# Single substitutions in a minibinder against KdsC

The surface of interest on KdsC, a bacterial 3-deoxy-D-manno-octulosonate 8-phosphate phosphatase, runs across several helices, neighboring loops and a short stretch of strand. It mixes acidic and basic side chains with glycines and a few nonpolar groups.

Target sequence: MKLEQRMQGIQLILSDVDGVMTSGGITYDNQGVETKTFHVRDGMGIKLWQRTGYRFGIITARSSHIVKLRMDELGVDLVRQGAENKLDIAKGIMDEMSLSLEQVCYIGDDLTDMALLENVGLSASVSDGAPEVKKVAHMVTKSAGGQGAIRELVEAILKGQNRWQELLQSYSGS

Starting binder, 77 residues: DLDLVAVYREFRALPKNTFKQSAELQEEARRSGSPALQRLAANHAEKLGQQFPAFVRSKARKRAERTGSPALRRLGQ

The predicted pose of the binder on its target:
Amino acid sequence: MKLEQRMQGIQLILSDVDGVMTSGGITYDNQGVETKTFHVRDGMGIKLWQRTGYRFGIITARSSHIVKLRMDELGVDLVRQGAENKLDIAKGIMDEMSLSLEQVCYIGDDLTDMALLENVGLSASVSDGAPEVKKVAHMVTKSAGGQGAIRELVEAILKGQNRWQELLQSYSGS
Amino acid sequence: DLDLVAVYREFRALPKNTFKQSAELQEEARRSGSPALQRLAANHAEKLGQQFPAFVRSKARKRAERTGSPALRRLGQ
């Protein structure tokens, strides 16, 4: 199946957080306070995707209030943290939405993403993802994790669906 | 034929931010008069109706009762 054909069927984008929406850095201060850095272009990408009526969600093995704050800010309802089996969690989401695997895109960066990457209709790796992940992914973004990879993915899918120009027009007033 | 059990199940599962986004898009489209925004708002609402059909029908039925609109009454069926 061609990459463009895979993009046409996508209605749900699921993402890892650390190493995809962030650089993968785990930052603590001396008081044990964690911080995370997200990219503003990814935020805009998620909002563009959601304006089409399709949904975005995250599945992460870690658990973080920082992630909750960011997803709330972006209007993302599909938040699954503390995930031990990402494929099972994704299947649960798909059952709720009556979607098949062919309608799901997943973007990841490391070995814990492999089961999901090998089963979704469109799999993506960030440019600095593990070599094993990049080998099985249908596409690899030019952007690294935390550097706008989600935005890049969303634009590619919307262009593959012939919906990108309509979104641009909604911002230009046409 | 409104199915109150289905409406209740859908209400409990509602993606509240997604519905808020739909309402915001509809208002933005109405204020601007932009055909592109009008189409985006319609497409967004259509996707929500596909995911939560009982809930959308129940809202249309209640609105039709307040306004007397035949189109909203048909949508609420």
């Amino acid at each position: 199946m061609k990459l463009e054909q895979r993009m046409q069927g996508i209605q749900l984008i699921l993402s890892d957080v650390d190493g995809v929406m962030t650089s993968g850095g785990i930052t603590y201060d001396n008081q044990g306070v964690e911080t995370k850095t997200f990219h503003v272009r990814d935020g805009m990408g998620i909002k563009l995707w959601q304006r089409t009526g399709y949904r975005f969600g995250i599945i992460t093995a870690r658990s973080s209030h920082i992630v909750k704050l960011r997803m709330d800010e972006l209007g993302v309802d599909l938040v699954r943290q503390g995930a031990e089996n990402k494929l099972d969690i994704a299947k649960g989401i798909m059952d709720e939405m009556s979607l098949s695997l062919e309608q799901v895109c997943y973007i990841g960066d490391d070995l814990t993403d492999m089961a999901l990457l090998e089963n979704v209709g469109l799999s993506a790796s960030v440019s600095d993802g593990a070599p094993e992940v990049k080998k099985v992914a249908h596409m690899v973004t030019k952007s690294a994790g935390g550097q706008g990879a989600i935005r890049e993915l969303v634009e590619a899918i919307l262009k593959g669906q012939n919906r990108w120009q309509e979104l641009l027009q909604s911002y230009s007033g046409s | 034929d409104l199915d109150l059990v289905a409406v209740y199940r859908e209400f409990r599962a509602l993606p509240k931010n997604t519905f808020k986004q739909s309402a915001e898009l509809q208002e933005e489209a109405r204020r601007s008069g932009s055909p592109a925004l009008q189409r985006l708002a319609a497409n967004h609402a259509e996707k929500l109706g596909q995911q939560f059909p009982a809930f959308v029908r129940s809202k249309a039925r209640k609105r039709a009762e307040r306004t007397g609109s035949p189109a909203l009454r048909r949508l609420g069926q």

All structures and binding effects described here were computed, and none has been tested by experiment. Each step made one substitution in the incumbent, the best binder up to that point.

## Glu28Thr

Glu28Thr, in the binder's first helix, scored below the starting design. Neither version could be placed reliably on the target, so no contact explained the difference.

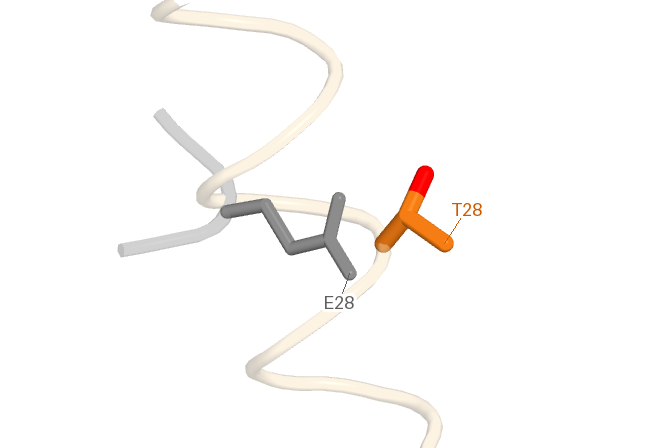
Glu28Thr, with no target residue near enough to draw; close-ups show the old side chain gray, the new one orange and target residues blue. Only one of the repeated predictions is pictured each time, with dashes for its possible hydrogen bonds; the text goes by what most predictions agree on, which may be fewer bonds.

## Arg66Glu

Arg66Glu, in the second helix, was favored by the calculation and became the incumbent. The binder now had a defined pose, although the glutamate made no persistent target contact. The charge reversal may have acted indirectly, through overall electrostatics or the binder's fold.

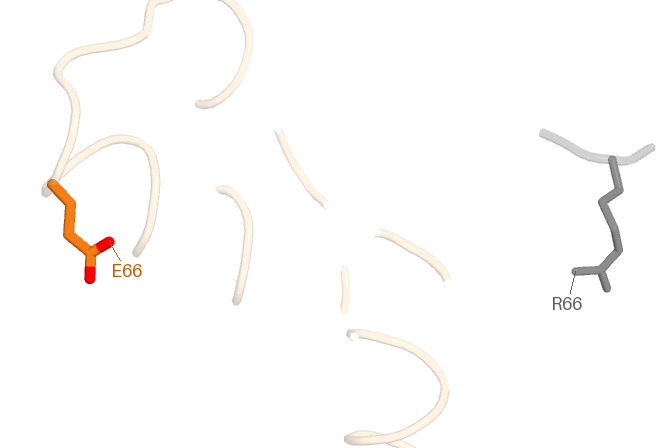
Arg66Glu, with no target residue close enough to show.

## Asn43Arg

With Asn43Arg, predicted affinity was lower. The second-helix asparagine had made no lasting contact, whereas arginine lay against the target's Arg163. Repulsion between the positive charges probably outweighed new packing between binder Pro15 and target Asp77.

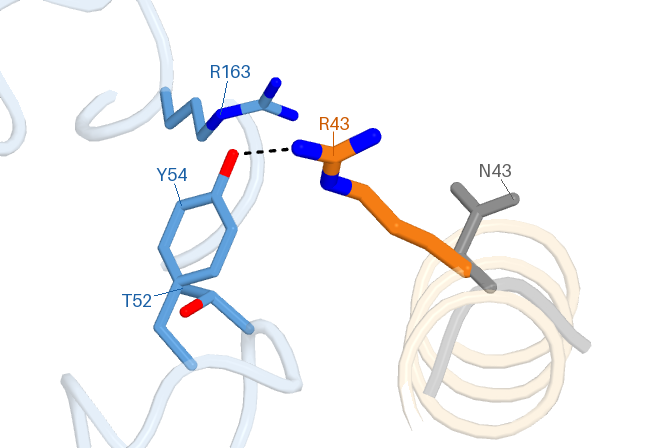
Asn43Arg with target Thr52, Tyr54 and Arg163.

## Arg57Ala

Arg57Ala scored about level with the incumbent and was not retained. It removed a hydrogen bond from the second helix to the target's Ser98, which apparently contributed little.

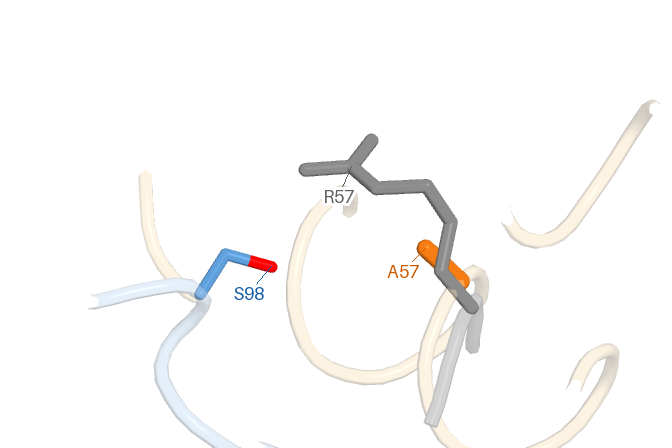
Arg57Ala with target Ser98.

## Leu25Phe

The calculation strongly disfavored Leu25Phe. The first-helix leucine had only grazed the target's Arg51, yet phenylalanine left the binder without a reliable pose. So light a contact did not account for the loss, though the ring may have disturbed the binder's own packing.

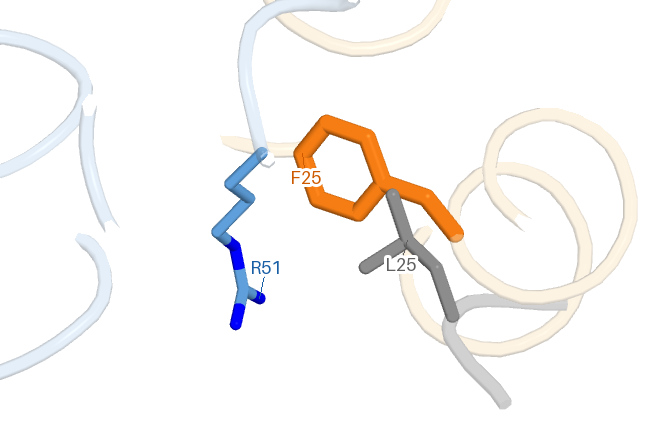
Leu25Phe with target Arg51.

## Ser58Arg

Ser58Arg scored far below the incumbent. From the second helix, serine had hydrogen-bonded to the target's Asp95 and nestled against Asp95 and Glu96. Arginine complemented their charge, but the pose became uncertain, suggesting too little room for a long side chain.

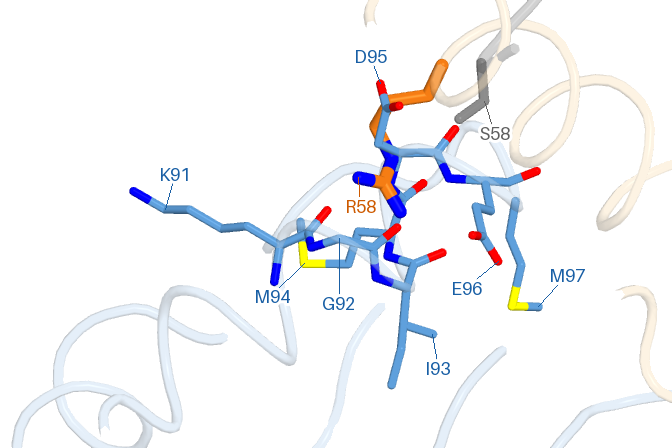
Ser58Arg overlaid on the earlier pose, with target residues including Asp95, Glu96 and Met97.

## Lys16Ile

Predicted affinity was much lower with Lys16Ile, and the binder's placement became unreliable. The first-helix lysine had only brushed the target's Asp77. Lost charge attraction or a backbone strained by the branched isoleucine was possible, but the contacts established neither.

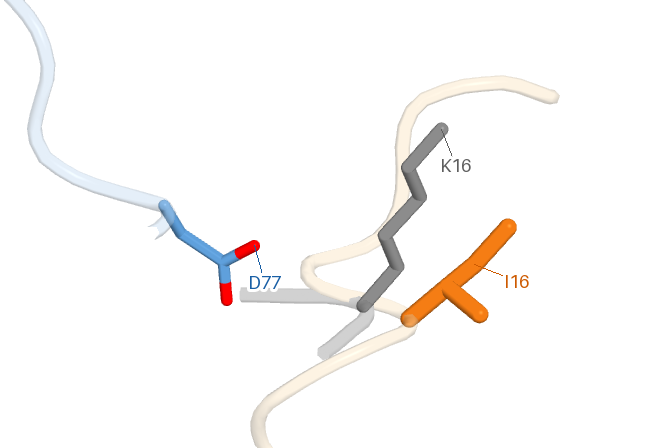
Lys16Ile with target Asp77.

## Gln51Asn

Gln51Asn was heavily disfavored by the calculation. The second-helix glutamine had hydrogen-bonded to Arg55, on a target strand, and the variant had no dependable pose. Asparagine keeps the amide but is one methylene shorter, so reach probably mattered.

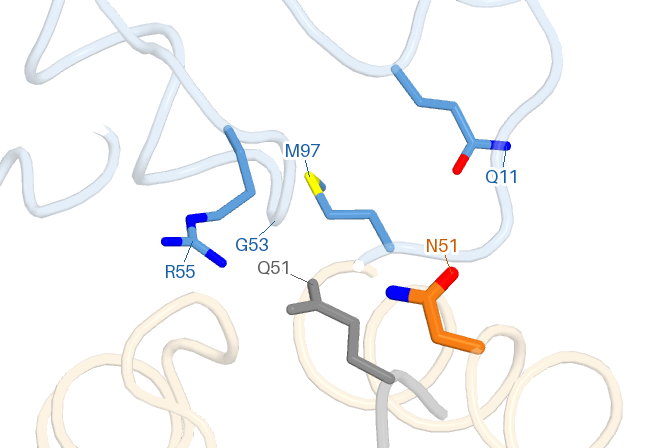
Gln51Asn with target Gly53, Arg55 and Met97.

## Leu40Gln

Leu40Gln gave a much lower predicted affinity. Leucine, in the second helix, had rested against the target's Arg51 and Leu167. With glutamine no clear pose emerged, plausibly because a polar amide suited this hydrophobic contact poorly.

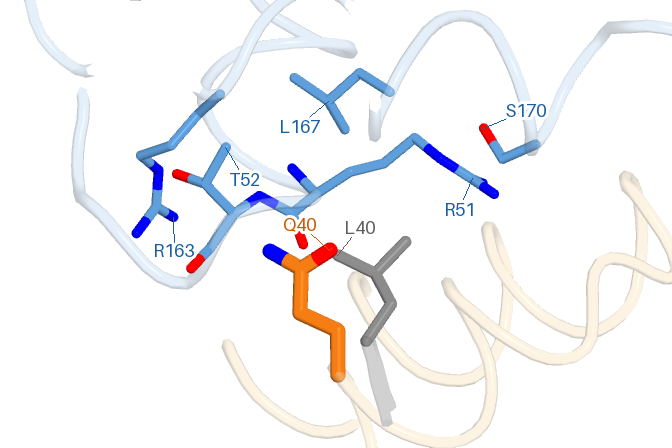
Leu40Gln overlaid on the earlier pose, with target residues including Arg51 and Leu167.

## Gln51His

Gln51His scored far below the incumbent, leaving the pose unresolved. Histidine can accept a hydrogen bond, but its rigid ring presumably could not meet the target's Arg55 as the flexible glutamine had.

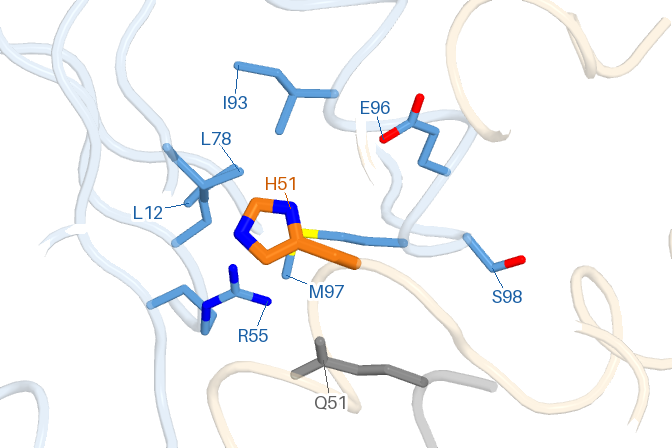
Gln51His overlaid on the earlier pose, with target residues including Arg55, Glu96 and Met97.

## Leu14Tyr

The calculation disfavored Leu14Tyr. A glancing contact from the first helix to the target's Asp77 gave way to equally faint ones with Arg55 and Glu96. The larger ring seemed to add bulk without useful packing.

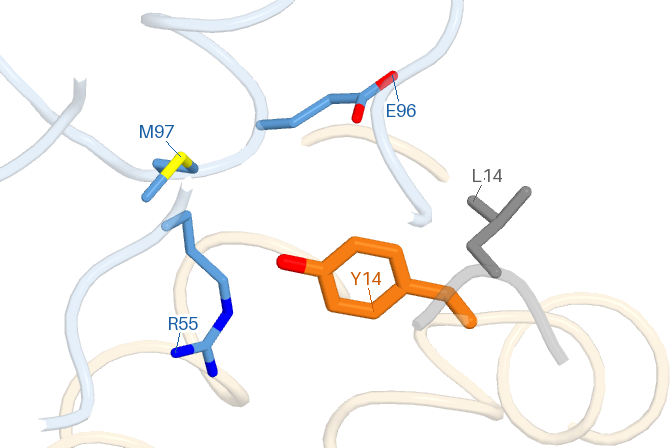
Leu14Tyr with target Arg55, Glu96 and Met97.

## Ala54Asn

Predicted affinity was lower for Ala54Asn. The second-helix alanine had sat against the target's Met97, and with asparagine the pose was uncertain. A larger, polar group probably fitted this nonpolar contact less well.

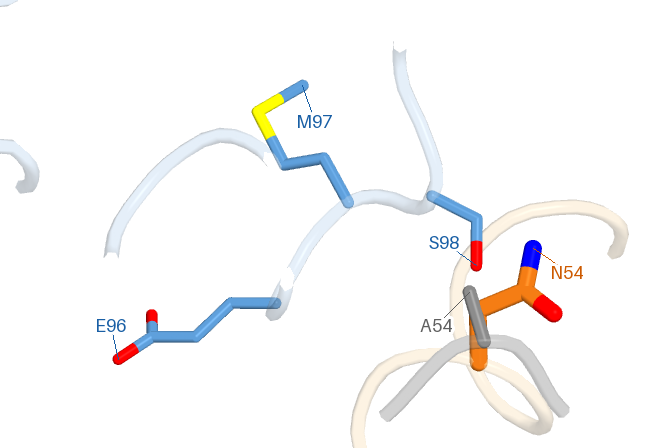
Ala54Asn with target Glu96, Met97 and Ser98.

## Lys47Leu

Lys47Leu scored above the incumbent and replaced it, carrying Arg66Glu forward. The second-helix lysine had packed against the target's Gly53 and Tyr54 while holding its charge near Arg163. Leucine kept the packing without the charge, and binder Leu40 gained contact with target Glu166. Relief of repulsion was the likely reason, consistent with the Asn43Arg result.

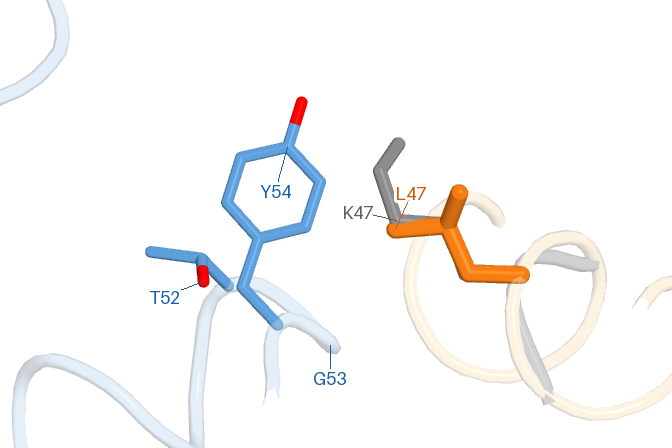
Lys47Leu with target Thr52, Gly53 and Tyr54.

## Asn17Leu

Asn17Leu was strongly disfavored by the calculation. The first-helix asparagine had lain against the target's Gly75 and Asp77, making side-chain and backbone hydrogen bonds with the latter. Leucine's side chain cannot form such bonds, which may explain why the variant found no secure pose.

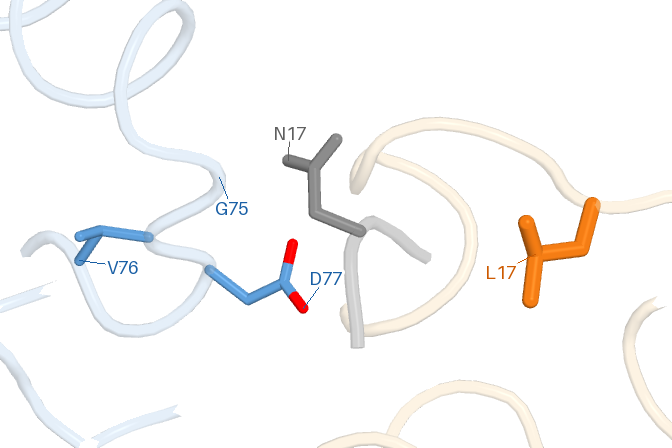
Asn17Leu overlaid on the earlier pose, with target Gly75, Val76 and Asp77.

## Ser58Asn

With Ser58Asn, predicted affinity was far lower and the pose doubtful. Asparagine could in principle have donated serine's hydrogen bond to the target's Asp95. Together with the arginine result, this suggested that small size mattered as well as polarity.

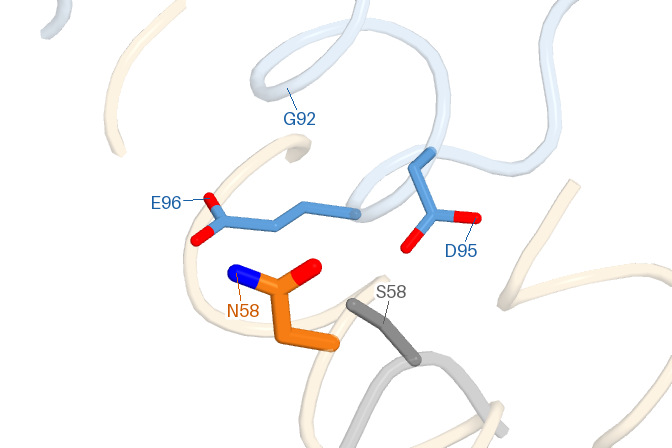
Ser58Asn overlaid on the earlier pose, with target Gly92, Asp95 and Glu96.

## Gln51Lys

Gln51Lys scored far below the incumbent and yielded no trustworthy pose. Lysine offered a positive charge where the target's Arg55 called for a hydrogen-bond acceptor. Considered with asparagine and histidine, it implied that both glutamine's length and its amide counted.

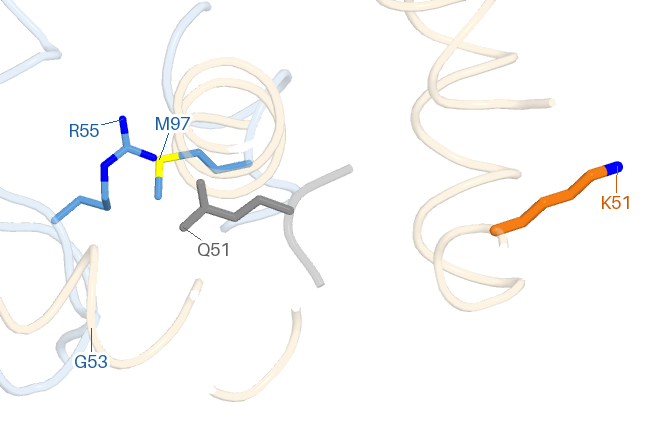
Gln51Lys overlaid on the earlier pose, with target Gly53, Arg55 and Met97.

## Leu14Phe

Leu14Phe had a lower predicted affinity. The ring skimmed the target's Arg55 instead of Asp77. Binder Pro15 gained packing against target Asp77, while binder Gln51 packed against target Arg55 and bonded to the Gly53 backbone. However, binder Thr18 lost its hydrogen bonds to Arg55 and Asp77, probably the greater cost. As with tyrosine, aromatic bulk seemed a poor fit.

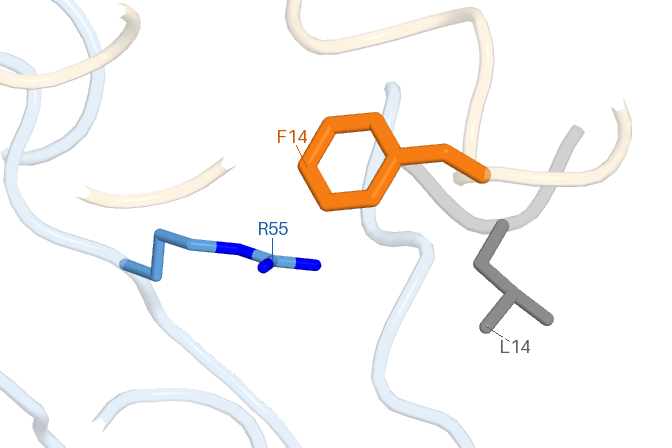
Leu14Phe with target Arg55.

## Pro15Asn

The calculation strongly favored Pro15Asn, which became the incumbent. The first-helix proline had made only marginal contact with the target's Arg55 and Asp77. Asparagine hydrogen-bonded to Arg55, and binder Thr18 now packed against that arginine too. These gains apparently outweighed the loss of the bond between binder Arg57 and target Ser98, which had already looked dispensable.

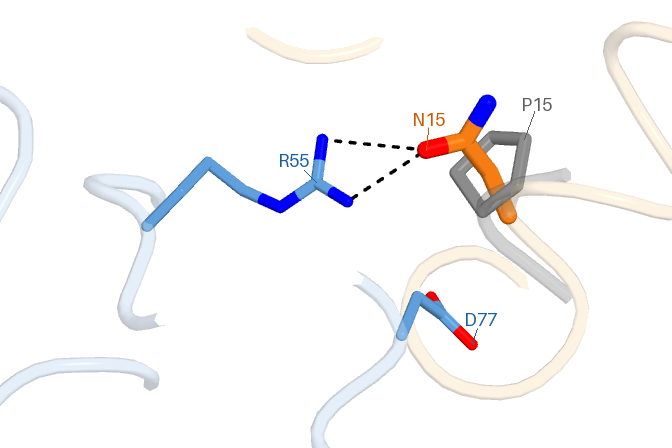
Pro15Asn with target Arg55 and Asp77.

## Pro15Asn + Lys47Leu + Arg66Glu

The best design combined these three substitutions. Its predicted affinity was far higher than that of the start, and its interface was modeled with confidence.

Final binder: DLDLVAVYREFRALNKNTFKQSAELQEEARRSGSPALQRLAANHAELLGQQFPAFVRSKARKRAEETGSPALRRLGQ

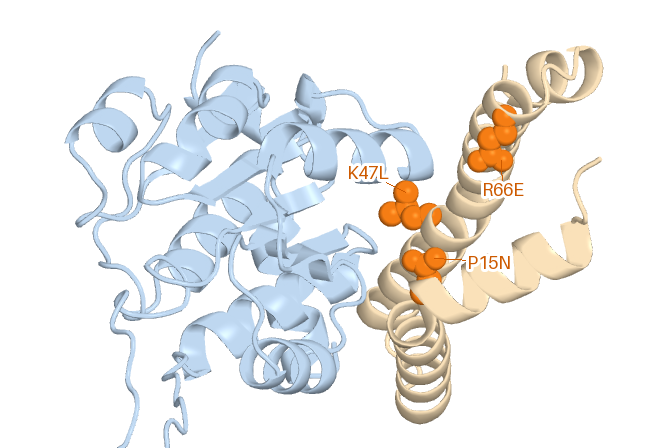
The final complex, with the target pale blue, the binder pale orange and the substituted side chains as orange spheres.

The predictions favored neutral, polar side chains around the target's Arg55 and Asp77. Binder Asn15 and Gln51 bonded to the arginine, Asn17 to the aspartate, and Thr18 to both. Along the second helix, they favored nonpolar packing: binder Leu40 against target Glu166 and Leu167, Leu47 against Gly53 and Tyr54, and the small Ala54 against Met97. Binder position 58 was best served by a compact serine bonding to target Asp95.

Salt bridges also joined binder Glu28, Arg39 and Arg61 to target Arg51, Glu166 and Asp95, respectively, although their individual contributions were not established. Away from the contacts, glutamate was preferred to arginine at binder position 66.

On the binder, the calculations argued against positive charge at positions 43 and 47, near the target's Arg163, and against aromatic rings at 14 and 25. They also disfavored larger side chains at 54 and 58, a polar one at 40, hydrophobic replacements at 16 and 17, and every tested alternative to glutamine at 51.